# Side-chain replacements in a minibinder against a TOG domain

A binder at this site on a TOG domain-containing protein from fabids had to solve a mixed chemical problem. The largely helical surface placed phenylalanine, leucine and methionine among lysines, arginines and glutamates, so nonpolar groups had to be covered without stranding charges away from water. No binding measurements entered this work, and every structure and effect was predicted.

Target sequence: MNCVVLVEFQQLLQLLLKASQDKRFVCEEAERALGSMVGSMTPLPLLQKLRVSVSHKNLRIKAKAAVSLSKCVSKMVNEEMEEFGMEKLIEVAADLVNDRLPEARDAARSIATSVYEAIIKDVEVEEKMEVWQSFCHSKLTPINAISILKNVKA

Starting minibinder, 92 residues: NNHSFNFLTAEVAAELEKMAREAAAKGGSDEEDAESFSRILSYLKREFAKANGISESEITAFELAKLRLAALRFLEAGPKSGEVGEEVLRSL

Each mutant was made from, and compared with, the best design up to that point, called the reference. Residues belong to the binder unless assigned to the target.

## 1. Positions 72, 73 and 76

Changing leucine 72 to lysine, arginine 73 to leucine and glutamate 76 to asparagine was expected to reduce affinity greatly. In the starting design, all three lay along helix 3 against target Lys18, with Glu76 forming a salt bridge. The mutant could not be placed reliably. Removing an acid and adding a positive charge near that lysine was plausibly unfavorable, although the individual effects were unresolved.

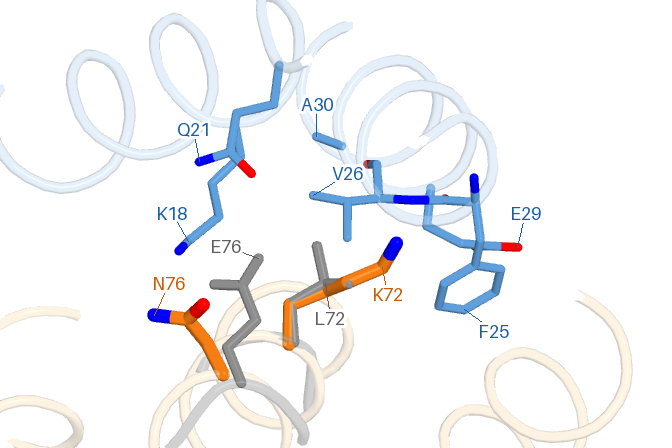
Leucine 72 to lysine and glutamate 76 to asparagine, overlaid on the reference pose near target Lys18 and Val26, with old side chains gray, new ones orange and target residues blue. In every panel, a dashed line is a polar contact in that particular model; the text counts only contacts that most of the models share.

## 2. Positions 21, 45 and 73

Arginine 21 to alanine, lysine 45 to valine and arginine 73 to glutamine left predicted affinity about the same. Positions 21 and 45 had no persistent target contact. Gln73 only grazed target Gln14 and Lys18, whereas Arg73 had rested against that lysine, suggesting that this packing was dispensable. The starting design remained the reference.

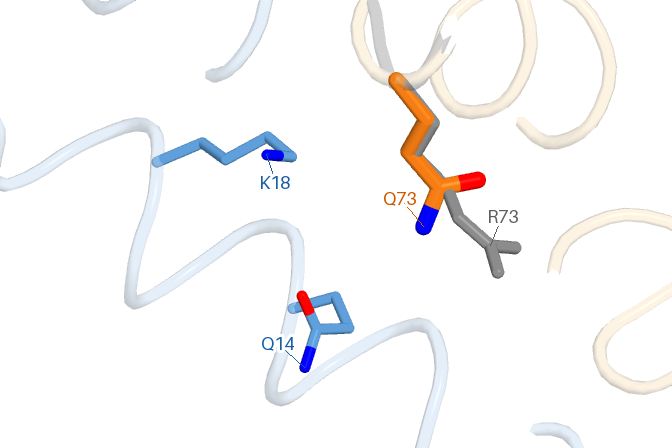
Arginine 73 to glutamine beside target Gln14 and Lys18.

## 3. Position 60

Threonine 60 to serine made no appreciable difference to predicted binding and was not kept. Neither side chain engaged the target steadily from this loop, so the lost methyl group probably mattered little.

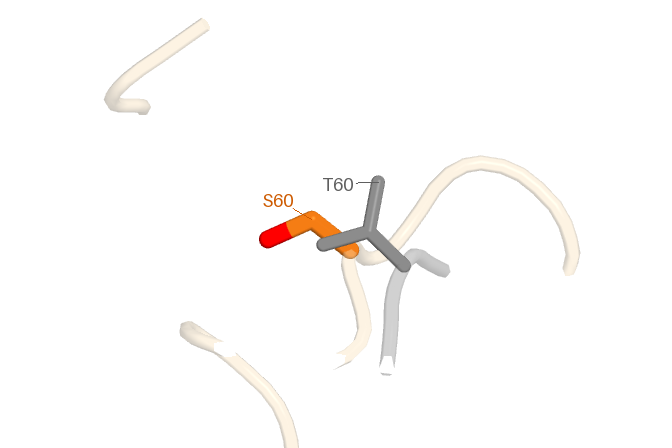
Threonine 60 to serine, with no target residue near enough to draw.

## 4. Positions 30, 68 and 72

The mutant combining aspartate 30 to tyrosine, arginine 68 to aspartate and leucine 72 to tyrosine was a far poorer predicted binder. No dependable complex emerged. Arg68 had formed a salt bridge with target Glu29, which an aspartate might repel. The tyrosines could also have crowded the interface, so no single replacement could be blamed.

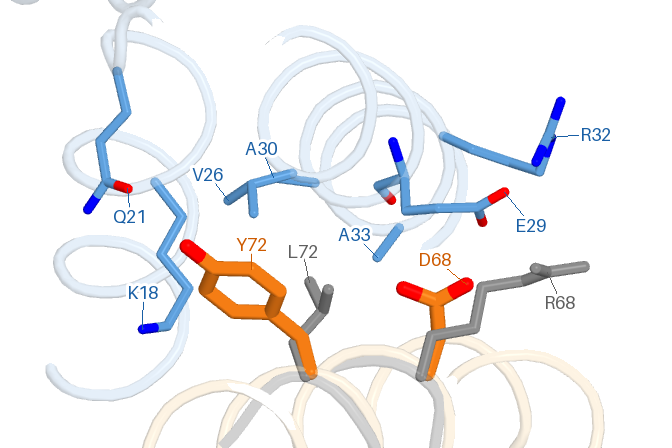
Leucine 72 to tyrosine and arginine 68 to aspartate, overlaid on the reference pose near target Lys18, Glu29 and Arg32.

## 5. Positions 33, 34 and 76

Together, aspartate 33 to glycine, alanine 34 to phenylalanine and glutamate 76 to phenylalanine were expected to enhance affinity. This mutant became the reference.

On helix 2, Gly33 gave up a salt bridge to target Lys23 and most contact with target Phe25, while Phe34 presented a ring to that phenylalanine in place of a methyl group. Phe76 exchanged the salt bridge to target Lys18 for packing against target Phe25 and Val26. Elsewhere, Leu72 gained contact with target Val26, while Phe62 lost target Ser40 and Leu69 lost target Lys18. Better burial of the target's aromatic ring may have outweighed these losses, but the replacements were not separated.

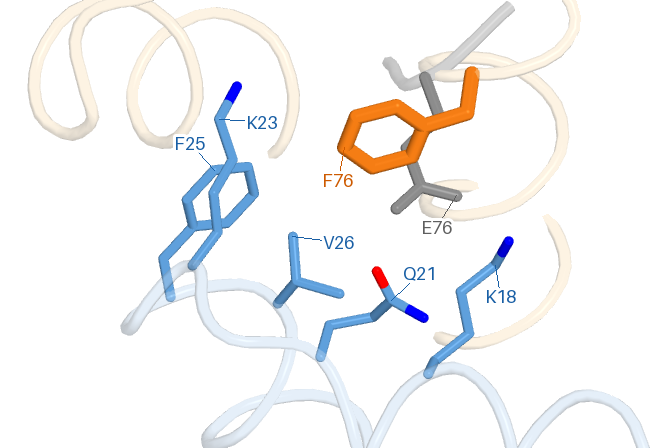
Glutamate 76 to phenylalanine near target Lys18, Phe25 and Val26.

## 6. Positions 34, 37 and 69

With phenylalanine 34 to valine, phenylalanine 37 to arginine and leucine 69 to isoleucine, the design was predicted to bind much more weakly. Its position on the target was uncertain. Both phenylalanines had contacted target Phe25, and Leu69 had lain against target Gln11, Gln14 and Leu15. Lost aromatic packing, altered branching on helix 3, or both could have been responsible.

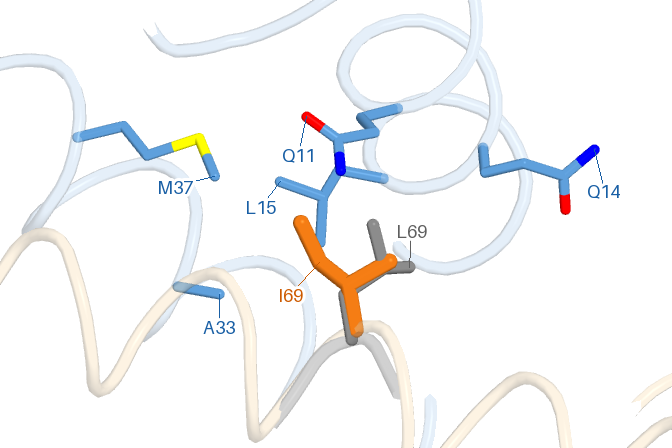
Leucine 69 to isoleucine, overlaid on the reference pose near target Gln11, Gln14 and Leu15.

## 7. Position 30

Aspartate 30 to tyrosine alone was expected to reduce affinity sharply, and no credible binding arrangement was found. Asp30, on helix 2, had only brushed target Lys23, Arg24 and Phe25, contacts too slight to explain the effect. A small acid may have suited this basic stretch better than a bulky neutral ring.

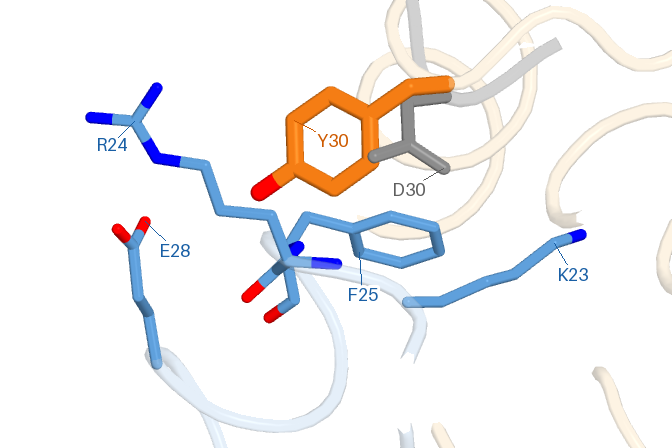
Aspartate 30 to tyrosine, overlaid on the reference pose near target Lys23, Arg24 and Phe25.

## 8. Positions 62, 65 and 69

Phenylalanine 62 to valine, alanine 65 to isoleucine and leucine 69 to isoleucine gave a much poorer predicted binder, with no reliable placement. Phe62 had covered target Leu6, Met37 and Met41, while Ala65 had fitted against target Ala33 and Met37. Shrinking one and enlarging the other may have spoiled the fit. All three new side chains also branched close to the backbone, which can disfavor a helix.

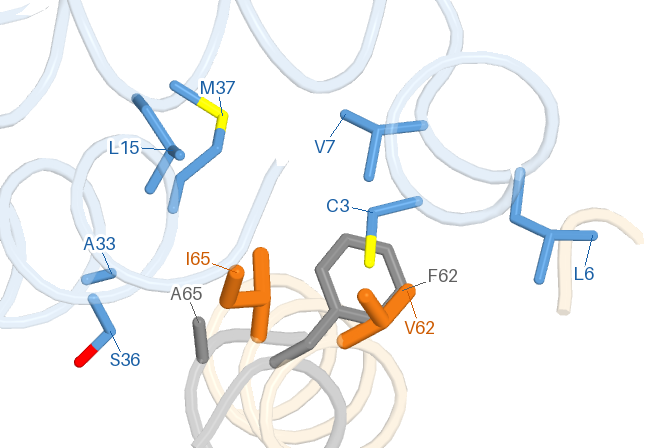
Phenylalanine 62 to valine and alanine 65 to isoleucine near target Leu6, Ala33 and Met37.

## 9. Positions 30, 68 and 72

A mutant carrying aspartate 30 to glutamate, arginine 68 to glutamine and leucine 72 to lysine was predicted to bind far more weakly. Its contacts could not be assigned with confidence. Glutamine could not preserve the salt bridge to target Glu29, and lysine introduced charge where Leu72 had nestled among target Lys18, Val26, Glu29 and Ala30. Either might have contributed.

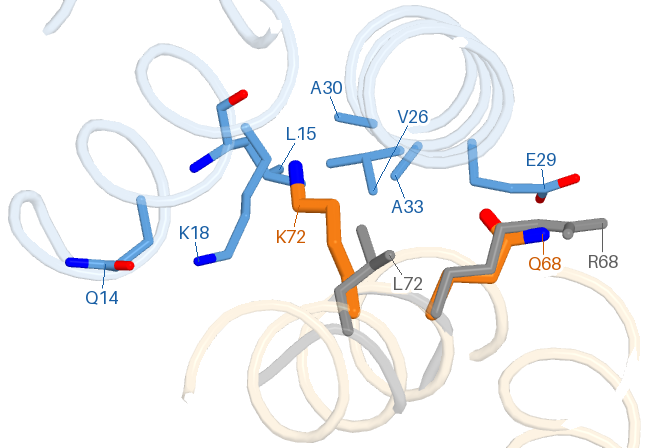
Arginine 68 to glutamine and leucine 72 to lysine, overlaid on the reference pose near target Lys18 and Glu29.

## 10. Position 76

Phenylalanine 76 to glutamate produced a better predicted binder. The restored Glu76 traded packing against target Phe25 and Val26 for its original salt bridge to target Lys18. Asp30 also gained packing and a backbone hydrogen bond with target Phe25, and Phe62 regained target Ser40.

Charge pairing apparently suited position 76 better than nonpolar contact, implying that mutant 5 had improved despite Phe76. This design, retaining Gly33 and Phe34, became the reference.

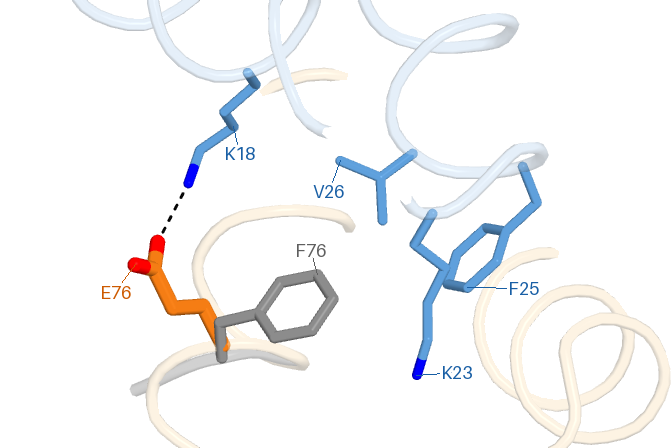
Phenylalanine 76 to glutamate near target Lys18, Phe25 and Val26.

## 11. Positions 37, 62 and 72

Combining phenylalanine 37 to lysine, phenylalanine 62 to tryptophan and leucine 72 to phenylalanine was expected to reduce affinity severely. The modelled complex was unreliable. Lysine removed a ring that had lain against target Phe25 and Glu29, while the larger residues at 62 and 72 may have overfilled their sites.

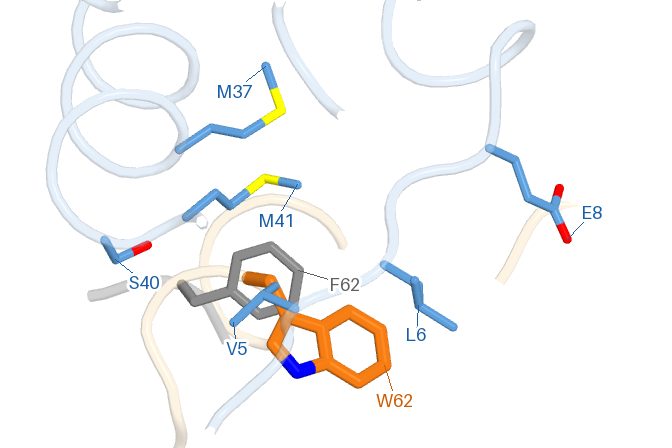
Phenylalanine 62 to tryptophan near target Glu8, Met37, Ser40 and Met41.

## 12. Position 30

Aspartate 30 to methionine yielded a far poorer predicted binder. Met30 lay against target Arg24 and Phe25 but lacked the hydrogen bonds that Asp30 had made to their backbone. The salt bridge from Lys66 to target Glu8 also disappeared. Nonpolar contact seemed a poor substitute for a carboxylate able to accept hydrogen bonds.

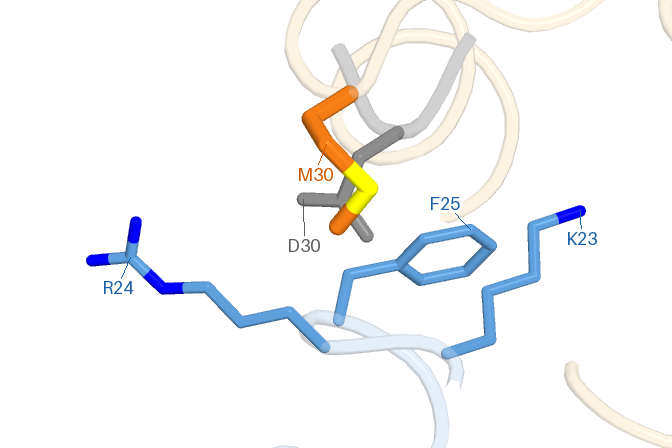
Aspartate 30 to methionine beside target Lys23, Arg24 and Phe25.

## 13. Position 69

After leucine 69 to phenylalanine, the design was predicted to bind more weakly. The ring kept contact with target Gln11, Gln14 and Leu15 but lost target Lys18. Phe62 no longer packed against target Glu8, and Lys66 lost its salt bridge to that residue, suggesting that the extra bulk shifted helix 3.

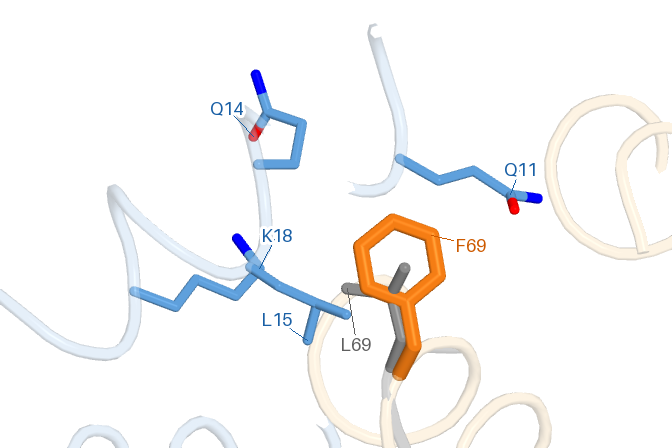
Leucine 69 to phenylalanine among target Gln11, Gln14, Leu15 and Lys18.

## 14. Position 90

Arginine 90 to glutamate was essentially neutral for predicted affinity and was not carried forward. Neither residue made lasting target contact from helix 4, which probably explained the tolerance of a charge reversal.

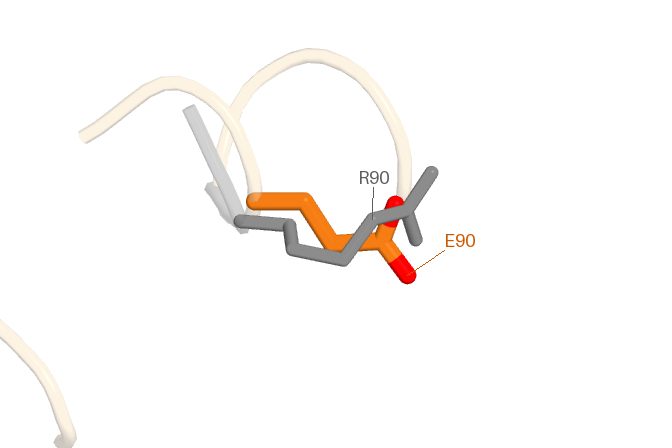
Arginine 90 to glutamate, with no target residue within drawing range.

## 15. Position 30

Aspartate 30 to glutamate gave a comparable predicted binder, and the reference kept Asp30. Glu30 preserved the hydrogen bonds to the backbone of target Arg24 and Phe25 and lay against both residues. Set beside tyrosine and methionine, this suggested that the carboxylate mattered more than its exact reach. It also pointed to positions 68 and 72 as the likelier liabilities in mutant 9.

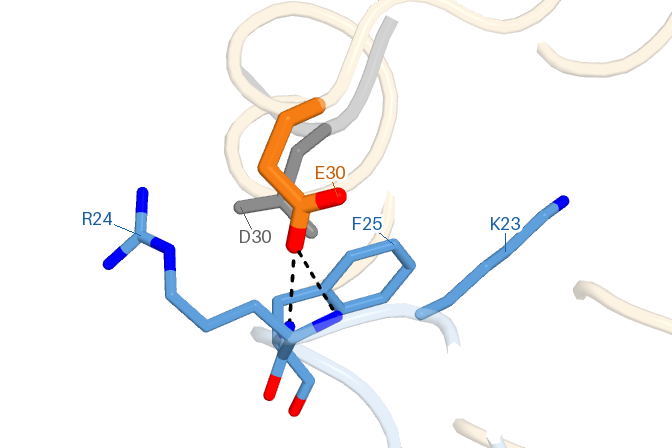
Aspartate 30 to glutamate beside target Lys23, Arg24 and Phe25.

## 16. Positions 62, 72 and 91

Phenylalanine 62 to leucine, leucine 72 to asparagine and serine 91 to methionine were jointly expected to reduce affinity greatly. No trustworthy placement was obtained. Leu62 offered less surface to the target methionines, and Asn72 put a polar amide at a packing position. Ser91 had formed a backbone hydrogen bond with target Gln11. Any of these interactions might have suffered.

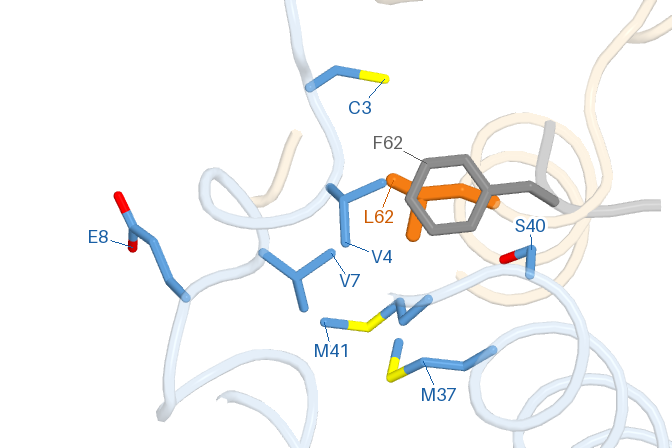
Phenylalanine 62 to leucine near target Glu8, Met37 and Met41.

## 17. Position 28

Glycine 28 to glutamine left predicted binding much as it was and was not adopted. This loop position lost its backbone hydrogen bond with target Lys23 and retained only a glancing contact, so that bond appeared to contribute little.

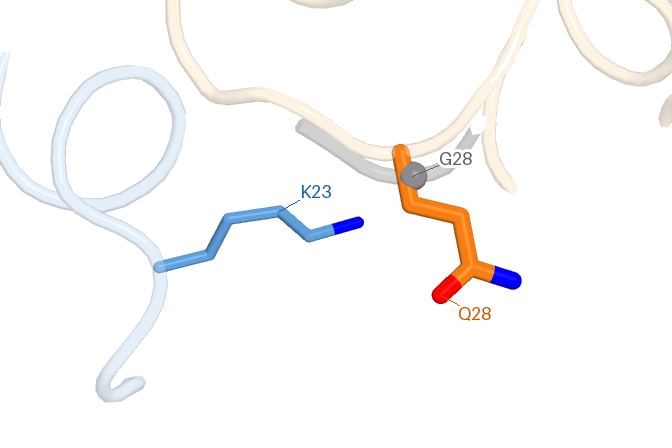
Glycine 28 to glutamine beside target Lys23.

## The final design and the target's preferences

Mutant 10 was the best design overall, a far better predicted binder than the start, with a confidently modelled interface. Its only net replacements were aspartate 33 to glycine and alanine 34 to phenylalanine, whose separate contributions remained unknown.

Final sequence: NNHSFNFLTAEVAAELEKMAREAAAKGGSDEEGFESFSRILSYLKREFAKANGISESEITAFELAKLRLAALRFLEAGPKSGEVGEEVLRSL

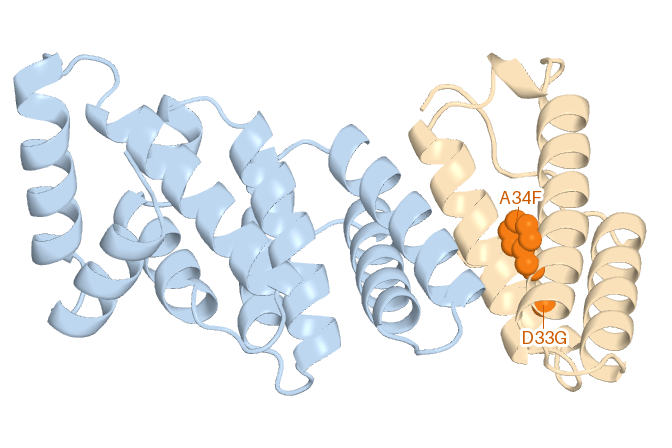
The whole final complex, with the target pale blue, the binder pale orange and the side chains that differ from the start as orange spheres.

The predictions favored aromatic Phe34 and Phe37 against target Phe25, accompanied by Gly33, and an aspartate or glutamate at position 30 to bond to the nearby target backbone. On helix 3, they favored leucine over phenylalanine at 69 and a glutamate at 76 to pair with target Lys18. The best model also kept Phe62 over target Met37 and Met41, a small Ala65, a nonpolar Leu72, and Arg68 paired with target Glu29, although these were varied only in combination. Lys66, paired with target Glu8, was never varied.

Positions 21, 28, 45, 60, 73 and 90 tolerated the replacements tried without predicted gain. The predictions argued against losing the acid at 30 or adding bulk at 69 and, less directly, against removing the helix 2 rings, resizing 62 or 65, losing the positive charge at 68, or placing polar or aromatic side chains at 72.